The surface this binder covers is mostly β-strand, lined with nonpolar side chains and bordered by loops that carry several aspartates. It belongs to an endonuclease/exonuclease/phosphatase family protein from Rhizobium. The minibinder is 85 residues long and meets it with four strands and a helix.

Target sequence: MVEVLDPRTPQAPHVPWATLAATVDLGDIGSVLFIGTTAAWRPAAEAARERHAVAISDLDSRHRQVLPTIIAGDLNANTDAASIRYLTGRQSLDGRSVCYYDAWEIAGIEKGDTWTVANPSAADGAEQIIGHTNYHRRFDYVLVGSWNAHPNGRAEVQSAECVFDQPIDGLWPSDHYGVMVDIERQRTWRDR

Starting binder: MDRPRALEFDPDFVIIFRRSDGSGSISFFAVSPDGRIRVVTFNVDPPPSLRRLLESLRDLLSRSRVPLDPDEALEIFLRDFVEDR

Predicted starting complex, target first:
Amino acid sequence: MVEVLDPRTPQAPHVPWATLAATVDLGDIGSVLFIGTTAAWRPAAEAARERHAVAISDLDSRHRQVLPTIIAGDLNANTDAASIRYLTGRQSLDGRSVCYYDAWEIAGIEKGDTWTVANPSAADGAEQIIGHTNYHRRFDYVLVGSWNAHPNGRAEVQSAECVFDQPIDGLWPSDHYGVMVDIERQRTWRDR
Amino acid sequence: MDRPRALEFDPDFVIIFRRSDGSGSISFFAVSPDGRIRVVTFNVDPPPSLRRLLESLRDLLSRSRVPLDPDEALEIFLRDFVEDR
């Protein structure tokens, strides 16, 4: 089953953007809510990213399944941004608190920057948008629902790595790197 | 179309999300027969050449250890990507 959350309203028609949530039946493993999303990109758009982060967690609260929810996408904010701090349980927004585990923090190596001038496709944007060439950010995330939201289900992040972080036959696929994360369903800790 | 799309395969799933204009996050996850889950997310911005998208997707799928037919997934992704000609 597939549902689309469009956070745009008549009062805010230009918010970029669409969040897609799908309930996925994994057979004997159980069901999971998988959320793909892209957030506002402008440096000064953190207020819009905050509203979007709250909307994502509200969507999850309505549709979450037994397995921990997976949120994946370009959140266009570094880990110290309010929108990311909210999602990772490091600050509240509008009297709400949630917690998703950031897969890169659990299993990634080094900073995990996905937008960096080491990528020639991003270097032009760094000059035009930022005005500096020493600028790098981790914008792309895989977030996994915590036991707080899923007390009867558990997932363990096994690995996180950047992908598409090198040219393929001289082609850079994007100004962002991608993120690949491996997750195992945890059995009860006695069965481990 | 103006909406994100999802593609589902048989019980060893791939789900791909994208914006209707072909830019934005492309995300999929798949499950291996032993119950491990792999999630990939990748931002496409701006609309890249079709060749760049093909090369990136083929490479990613070739490095995946989930039971996924890369050519079939790529064909479905391309069909969905160009739907609004």

Nothing here is measured: every structure and outcome is a computer prediction. Each variant makes a few changes to the running best, which at first is the starting binder.

## Variant 1: positions 4 and 29

The changes P4->Q and F29->K are predicted to destabilize the complex. Binder P4 normally rests against target V4, A18 and L20, while binder F29 sits among target V24, L26, V32 and F34. The variant cannot be placed reliably, so its contacts are unknown. A charged lysine plausibly suits that oily patch poorly, though the glutamine may share the blame.

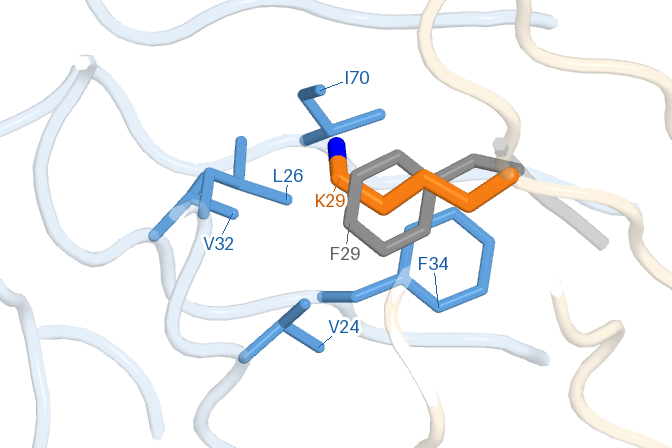
F29->K near target V24, L26, V32 and F34, with the old side chain gray, the new one orange and target residues blue. Each close-up shows one of several predicted models, with close polar atoms joined by dashes; some don't hold up in repeat predictions, and the text doesn't count them.

## Variant 2: positions 27, 36, 57 and 59

With S27->V, R36->Y, L57->S and D59->N, the binder may well bind much as before. V27 adds target A72 to the serine's contact with F34, Y36 lies against target D182 and E184, and N59 reaches target V4 and L20. Neither residue at 57 holds a contact. The pose shifts and binder F29 loses target L26, so gains and losses may cancel. The starting binder stays.

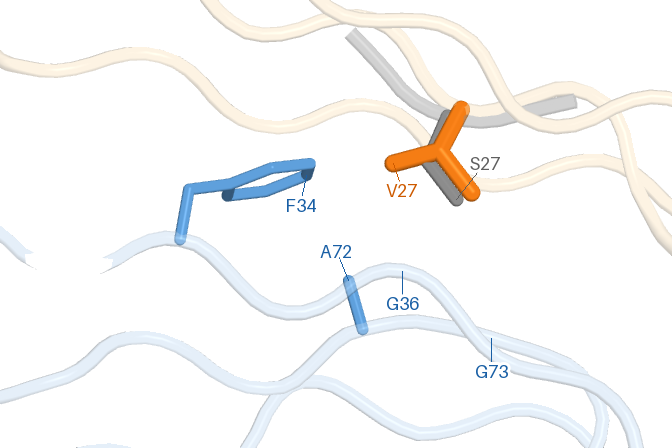
S27->V with target F34, G36, A72 and G73.

## Variant 3: positions 17 and 51

Swapping in F17->M and R51->K seems not to matter for predicted binding. The phenylalanine only grazes target G36, whereas the flexible methionine spreads over target A18, T19, L20, G36 and T37. Position 51, on the helix, has no lasting contact either way. The contacts don't explain why the wider footprint earns nothing, and neither change is kept.

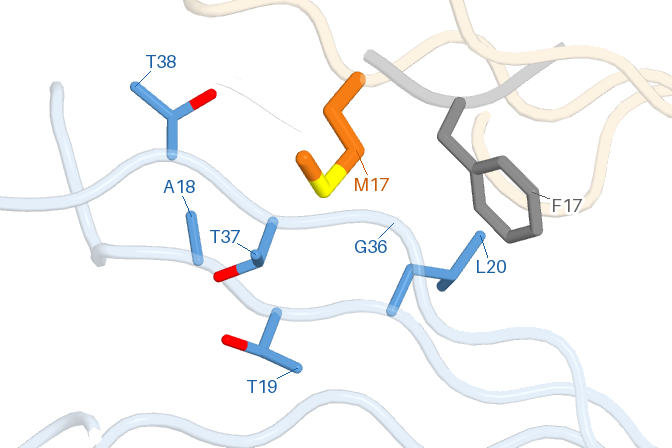
F17->M with target A18, T19, L20, G36 and T37, the old binder overlaid on the new pose.

## Variant 4: positions 19 and 39

Together, R19->K and V39->Y are likely detrimental to binding. K19 gives up the arginine's contact with target W17. On the fourth strand, Y39 keeps the backbone hydrogen bond to target V181 but trades target V142 for I183, and binder F29 loses target V32. A tyrosine may be too bulky for the valine's nonpolar niche.

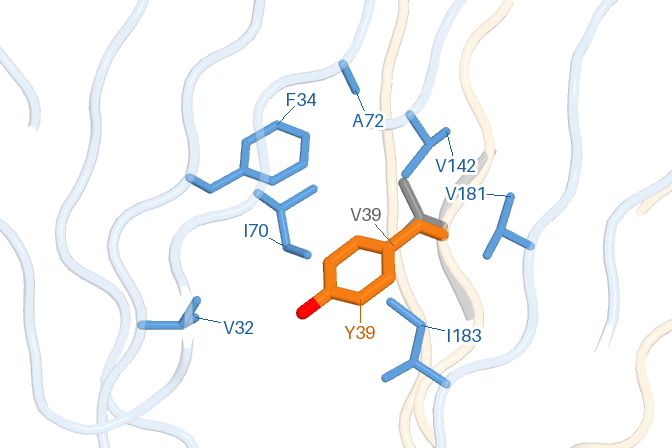
V39->Y among target F34, I70, V142 and I183.

## Variant 5: positions 28 and 38

When it comes to F28->K and R38->M, modelled binding gets worse. No trustworthy pose emerges. Binder F28 only brushes target F34, but R38 lies on target M180 and forms a salt bridge with D182, which methionine cannot do. That loss could matter, as could the new charge on the third strand.

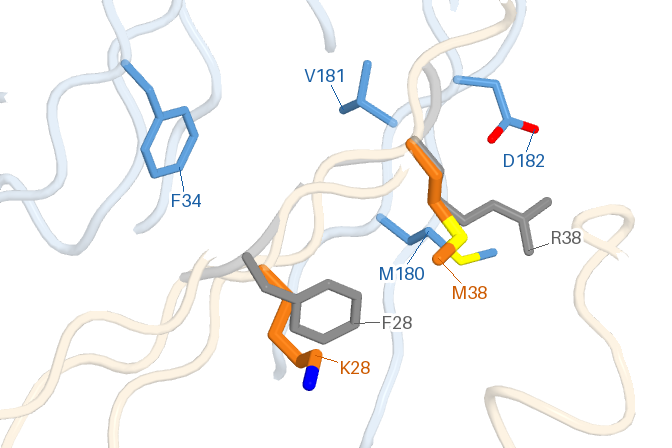
R38->M and F28->K with target F34, M180, V181 and D182.

## Variant 6: positions 38 and 45

Given R38->H and D45->R, predicted binding rises. Binder D45 sits close to target D175, like charge against like. R45 removes that repulsion, lies against target S174 and makes a backbone hydrogen bond with P173. H38 swaps the salt bridge to target D182 for a hydrogen bond, and binder N43 gains one to target D140.

Relief of the repulsion is an appealing explanation, though neither change is tested alone. Both enter the running best.

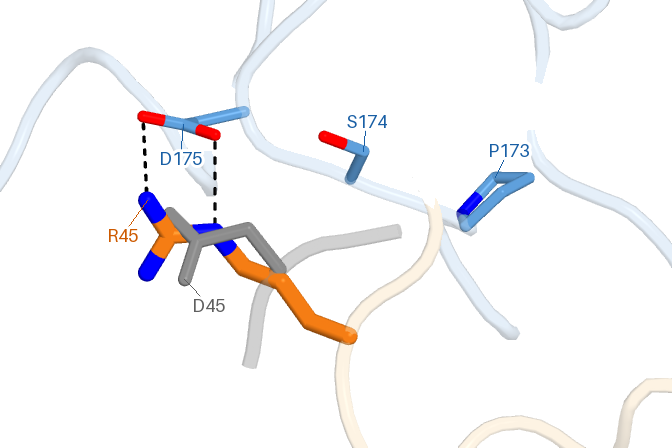
D45->R beside target P173, S174 and D175, the old binder overlaid on the new pose.

## Variant 7: positions 17, 39, 52 and 61

The combination of F17->Y, V39->Y, R52->Y and L61->E is predicted to destabilize the complex severely. Its pose is too uncertain to read. In the running best, F17 now covers target A18 to L20 and G36 to T38, and V39 nestles against target I70 and V142, while R52 and L61 contribute little contact. Crowding by the tyrosines at 17 and 39 is a reasonable guess.

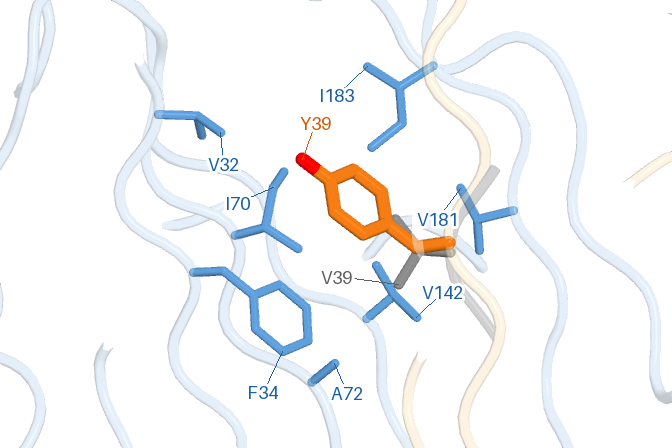
V39->Y with target F34, I70, V142 and V181.

## Variant 8: positions 37 and 40

With I37->E and V40->E, the binder may well bind far less avidly. Binder I37 touches target I183 and pairs with its backbone, and V40 leans on target M180. The variant has no dependable pose. Glutamates here would put negative charge against nonpolar side chains and near target D182, probably disrupting the strand pairing.

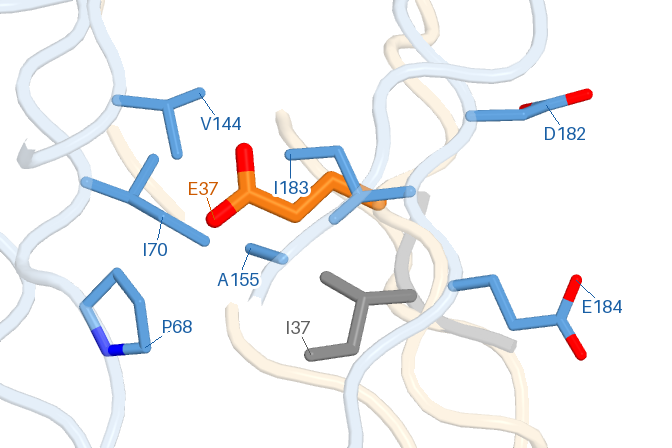
I37->E near target I70, D182, I183 and E184, the variant overlaid on the earlier design's pose.

## Variant 9: positions 2, 37, 38 and 64

Making D2->I, I37->L, H38->V and S64->R seems to help predicted binding. Two previously idle positions join the interface. I2 settles on target P16, W17 and A18, and R64 reaches from the helix to form salt bridges with target E161 and D182 while lying on M180.

L37 preserves the isoleucine's contacts with target I183. V38 loses the hydrogen bond to target D182, but R64 may take over as that residue's partner. All four changes carry forward.

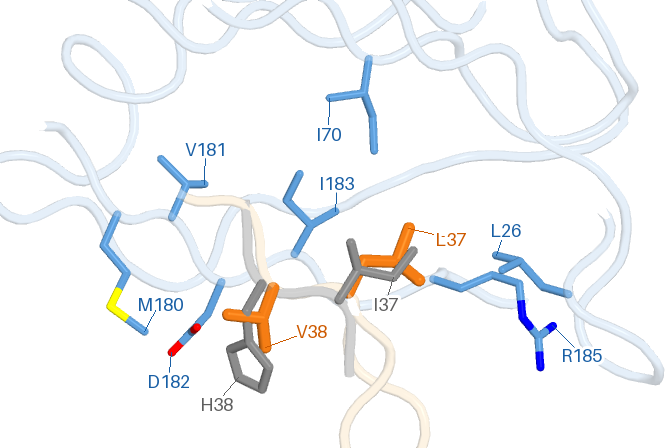
I37->L and H38->V with target M180, V181, D182 and I183.

## Variant 10: positions 4, 29, 41 and 69

As a set, P4->R, F29->L, T41->A and D69->S are likely very detrimental to binding. A41 keeps its backbone pairing with target V179, but without threonine's hydroxyl it loses the hydrogen bond to the backbone of target G73. L29 retains only target F34 from a broad nonpolar patch, and R4 trades target L20 for A18. Position 69 stays clear of the target. Any of these losses could contribute.

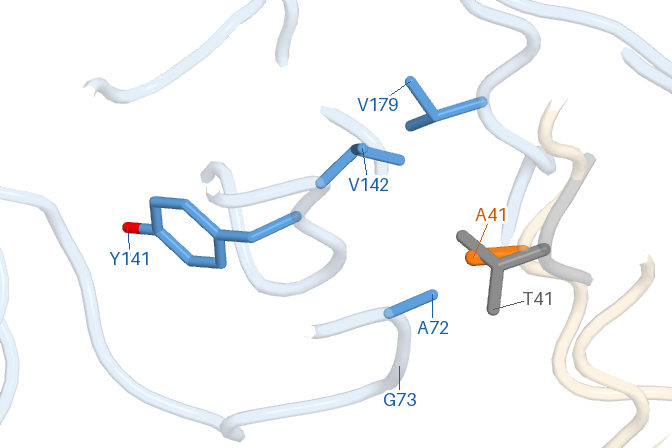
T41->A with target A72, G73 and V179.

## Variant 11: positions 43 and 57

After N43->H and L57->Y, modelled binding gets much worse. Yet H43 keeps the asparagine's hydrogen bond to target D140 and adds bonds to D74 and H176, while Y57 touches target F164 just as leucine does. Binder I2 loses target W17 and binder V31 loses target L26, but the contacts don't account for so large a fall. Extra hydrogen bonds are no guarantee.

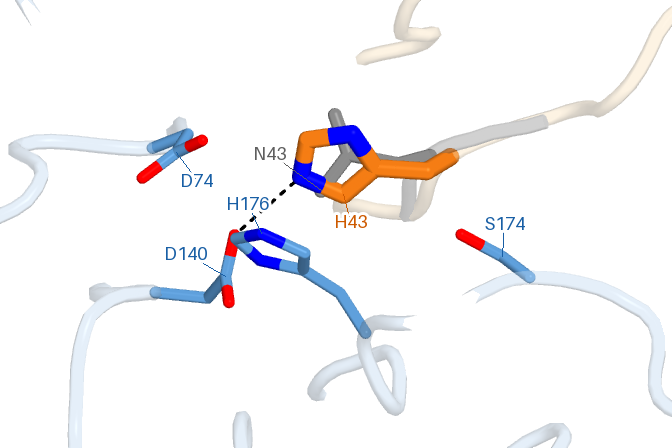
N43->H among target D74, D140, S174 and H176.

## Variant 12: positions 6 and 28

Given A6->V and F28->H, predicted binding stays about level. The larger V6 keeps target L20 and also reaches target V2, while H28 skims target F34 as lightly as the phenylalanine does. Binder F13 loses target F34. Both positions appear to tolerate these changes, and the running best stands.

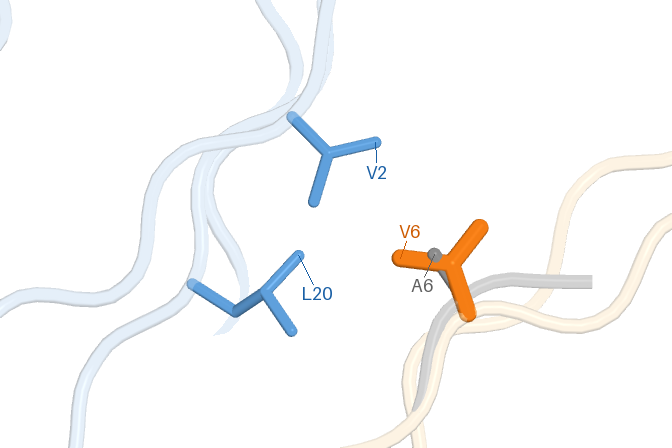
A6->V with target V2 and L20.

## Variant 13: positions 13 and 60

Introducing F13->E and L60->I is predicted to destabilize the complex. Binder F13 covers target A22, V24 and F34, whereas E13 holds on to none of them, and nearby I15 loses target L20 and G36. I60 keeps the leucine's partners, target V163, F164 and M180. That makes the charge at 13 the likelier cause.

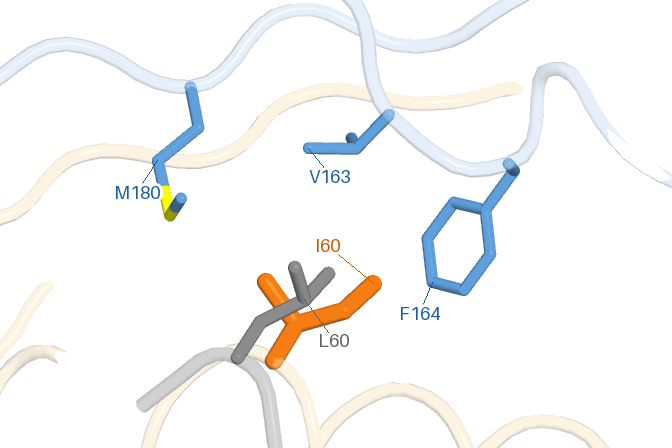
L60->I against target V163, F164 and M180.

## Variant 14: positions 31 and 64

With V31->Y and R64->K, the binder may well bind about as avidly as before. Y31 adds target F34 to the valine's contact with L26. K64 still lies on target M180 and D182, but exchanges the salt bridges for a hydrogen bond to target S159. Either those bridges are dispensable or the tyrosine compensates. Neither change is adopted.

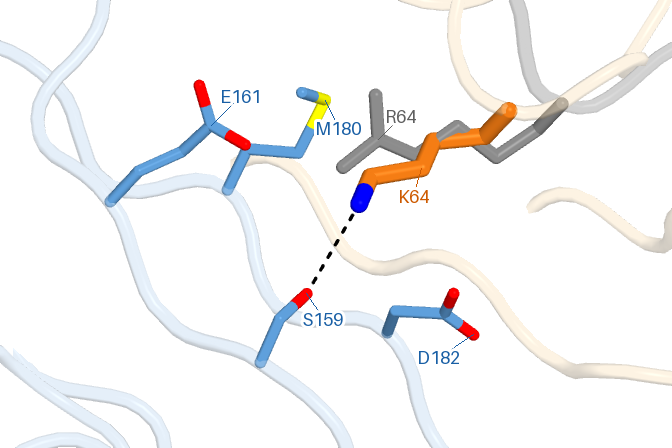
R64->K with target S159, E161, M180 and D182.

## Variant 15: positions 15, 17, 42 and 57

Combining I15->L, F17->W, F42->Y and L57->F seems to hurt predicted binding badly. W17 touches only target A18, abandoning the rest of the phenylalanine's footprint, and L15 loses target G36. Y42 extends beyond target F164 to S174, Y177 and G178, while F57 stays on F164. Tryptophan may be too large to lie in this spot, weakening the second strand's hold.

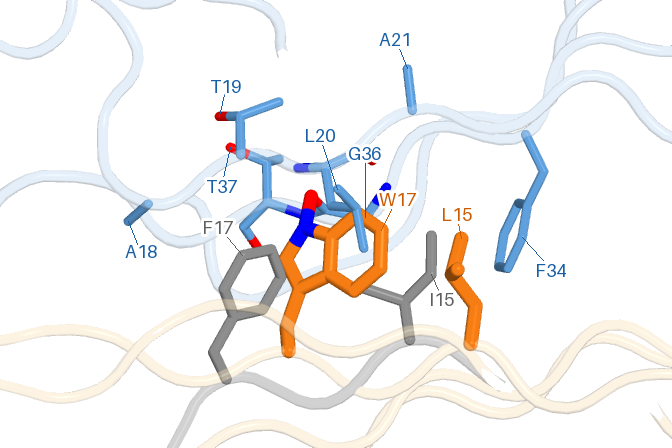
F17->W and I15->L with target A18, T19, L20, F34 and G36.

## Variant 16: positions 29 and 53

The pair F29->L and L53->Q is likely beneficial for binding. L29 keeps target V24 and F34 but lets go of L26, V32 and I70. Q53 touches target F164 and P173, as the leucine does, and binder I15 gains target I35. These contacts don't explain the gain.

Both changes join the running best. Since F29->L also appears in variant 10, the steep drop there probably involves the accompanying changes.

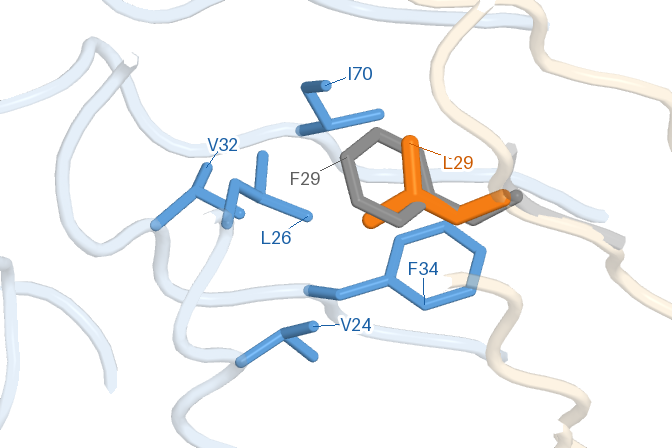
F29->L with target V24, L26, V32, F34 and I70.

## Variant 17: positions 15, 28, 36 and 61

With I15->V, F28->R, R36->F and L61->F, modelled binding gets worse. Binder I15 spans target L20, F34, I35 and G36, but the shorter valine hardly reaches even L20. R28 remains marginal, F36 moves from target D182 to Q158 and E184, and F61 settles on target M180. Thinner packing at 15 looks the most direct explanation.

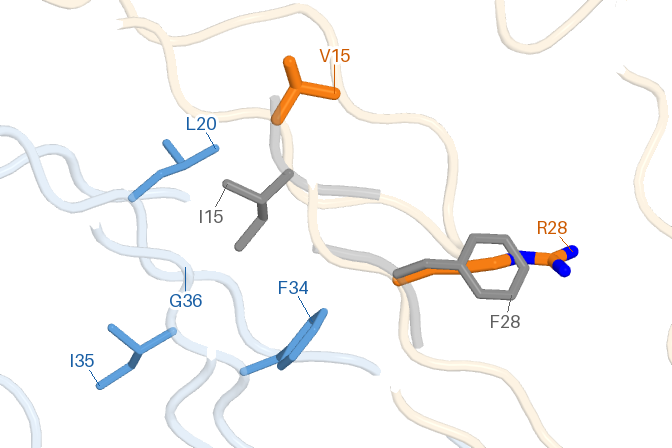
I15->V and F28->R with target L20, F34, I35 and G36.

## Variant 18: positions 8 and 60

Given E8->Q and L60->R, predicted binding drops sharply. Position 8 stays off the target in both forms. Binder L60 rests on target V163 and M180, while R60 finds no stable partner, and binder R52 loses its salt bridge to target D169. A charged side chain probably cannot replace leucine on this nonpolar face of the helix.

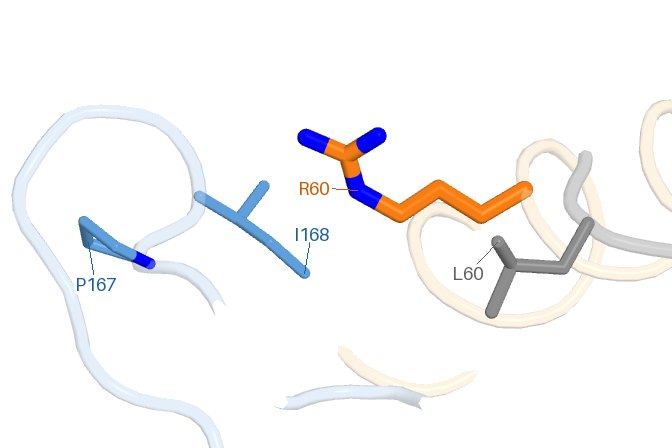
L60->R with target P167 and I168, the old binder overlaid on the new pose.

## What the target wants

The best design overall is variant 16, predicted to bind far better than the start and with a confidently modelled interface. Its accumulated changes are D2->I, F29->L, I37->L, R38->V, D45->R, L53->Q and S64->R.

Final binder: MIRPRALEFDPDFVIIFRRSDGSGSISFLAVSPDGRLVVVTFNVRPPPSLRRQLESLRDLLSRRRVPLDPDEALEIFLRDFVEDR

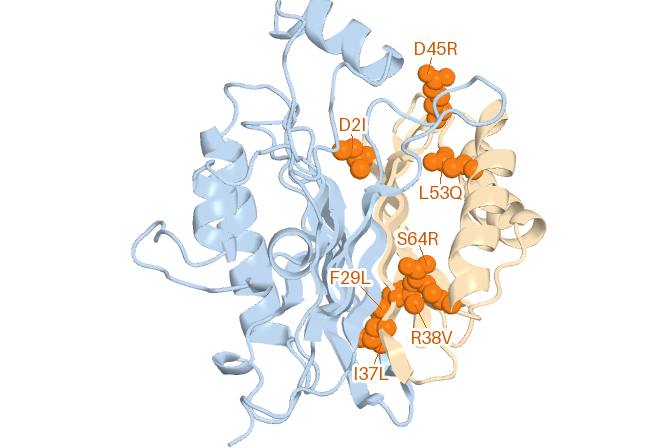
The whole final complex, target pale blue and binder pale orange, with side chains that differ from the start as orange spheres.

The predictions favor a fourth strand that pairs through binder L37, V39 and T41 with the backbone of target I183, V181 and V179. They prefer modest nonpolar side chains at binder 37, 39 and 40, threonine at 41 to bond with target G73, and asparagine at 43 beside target D140.

They also favor well-fitted nonpolar cover: binder I2 near target W17, and binder F13, I15, F17 and L29 across the face around target L20, V24 and F34. On the helix, binder L57 and L60 cover target V163, F164 and M180. At the acidic margins, the favored design places arginine at binder 45, 52 and 64.

Changes to avoid, judging from variants that each alter several positions, are charges at binder 13, 29, 37, 40 and 60, bulkier rings at 17 and 39, smaller side chains at 15 and 41, and an acidic residue at 45. Throughout, the predictions appear to reward a side chain's fit more than the number of neighbors it touches.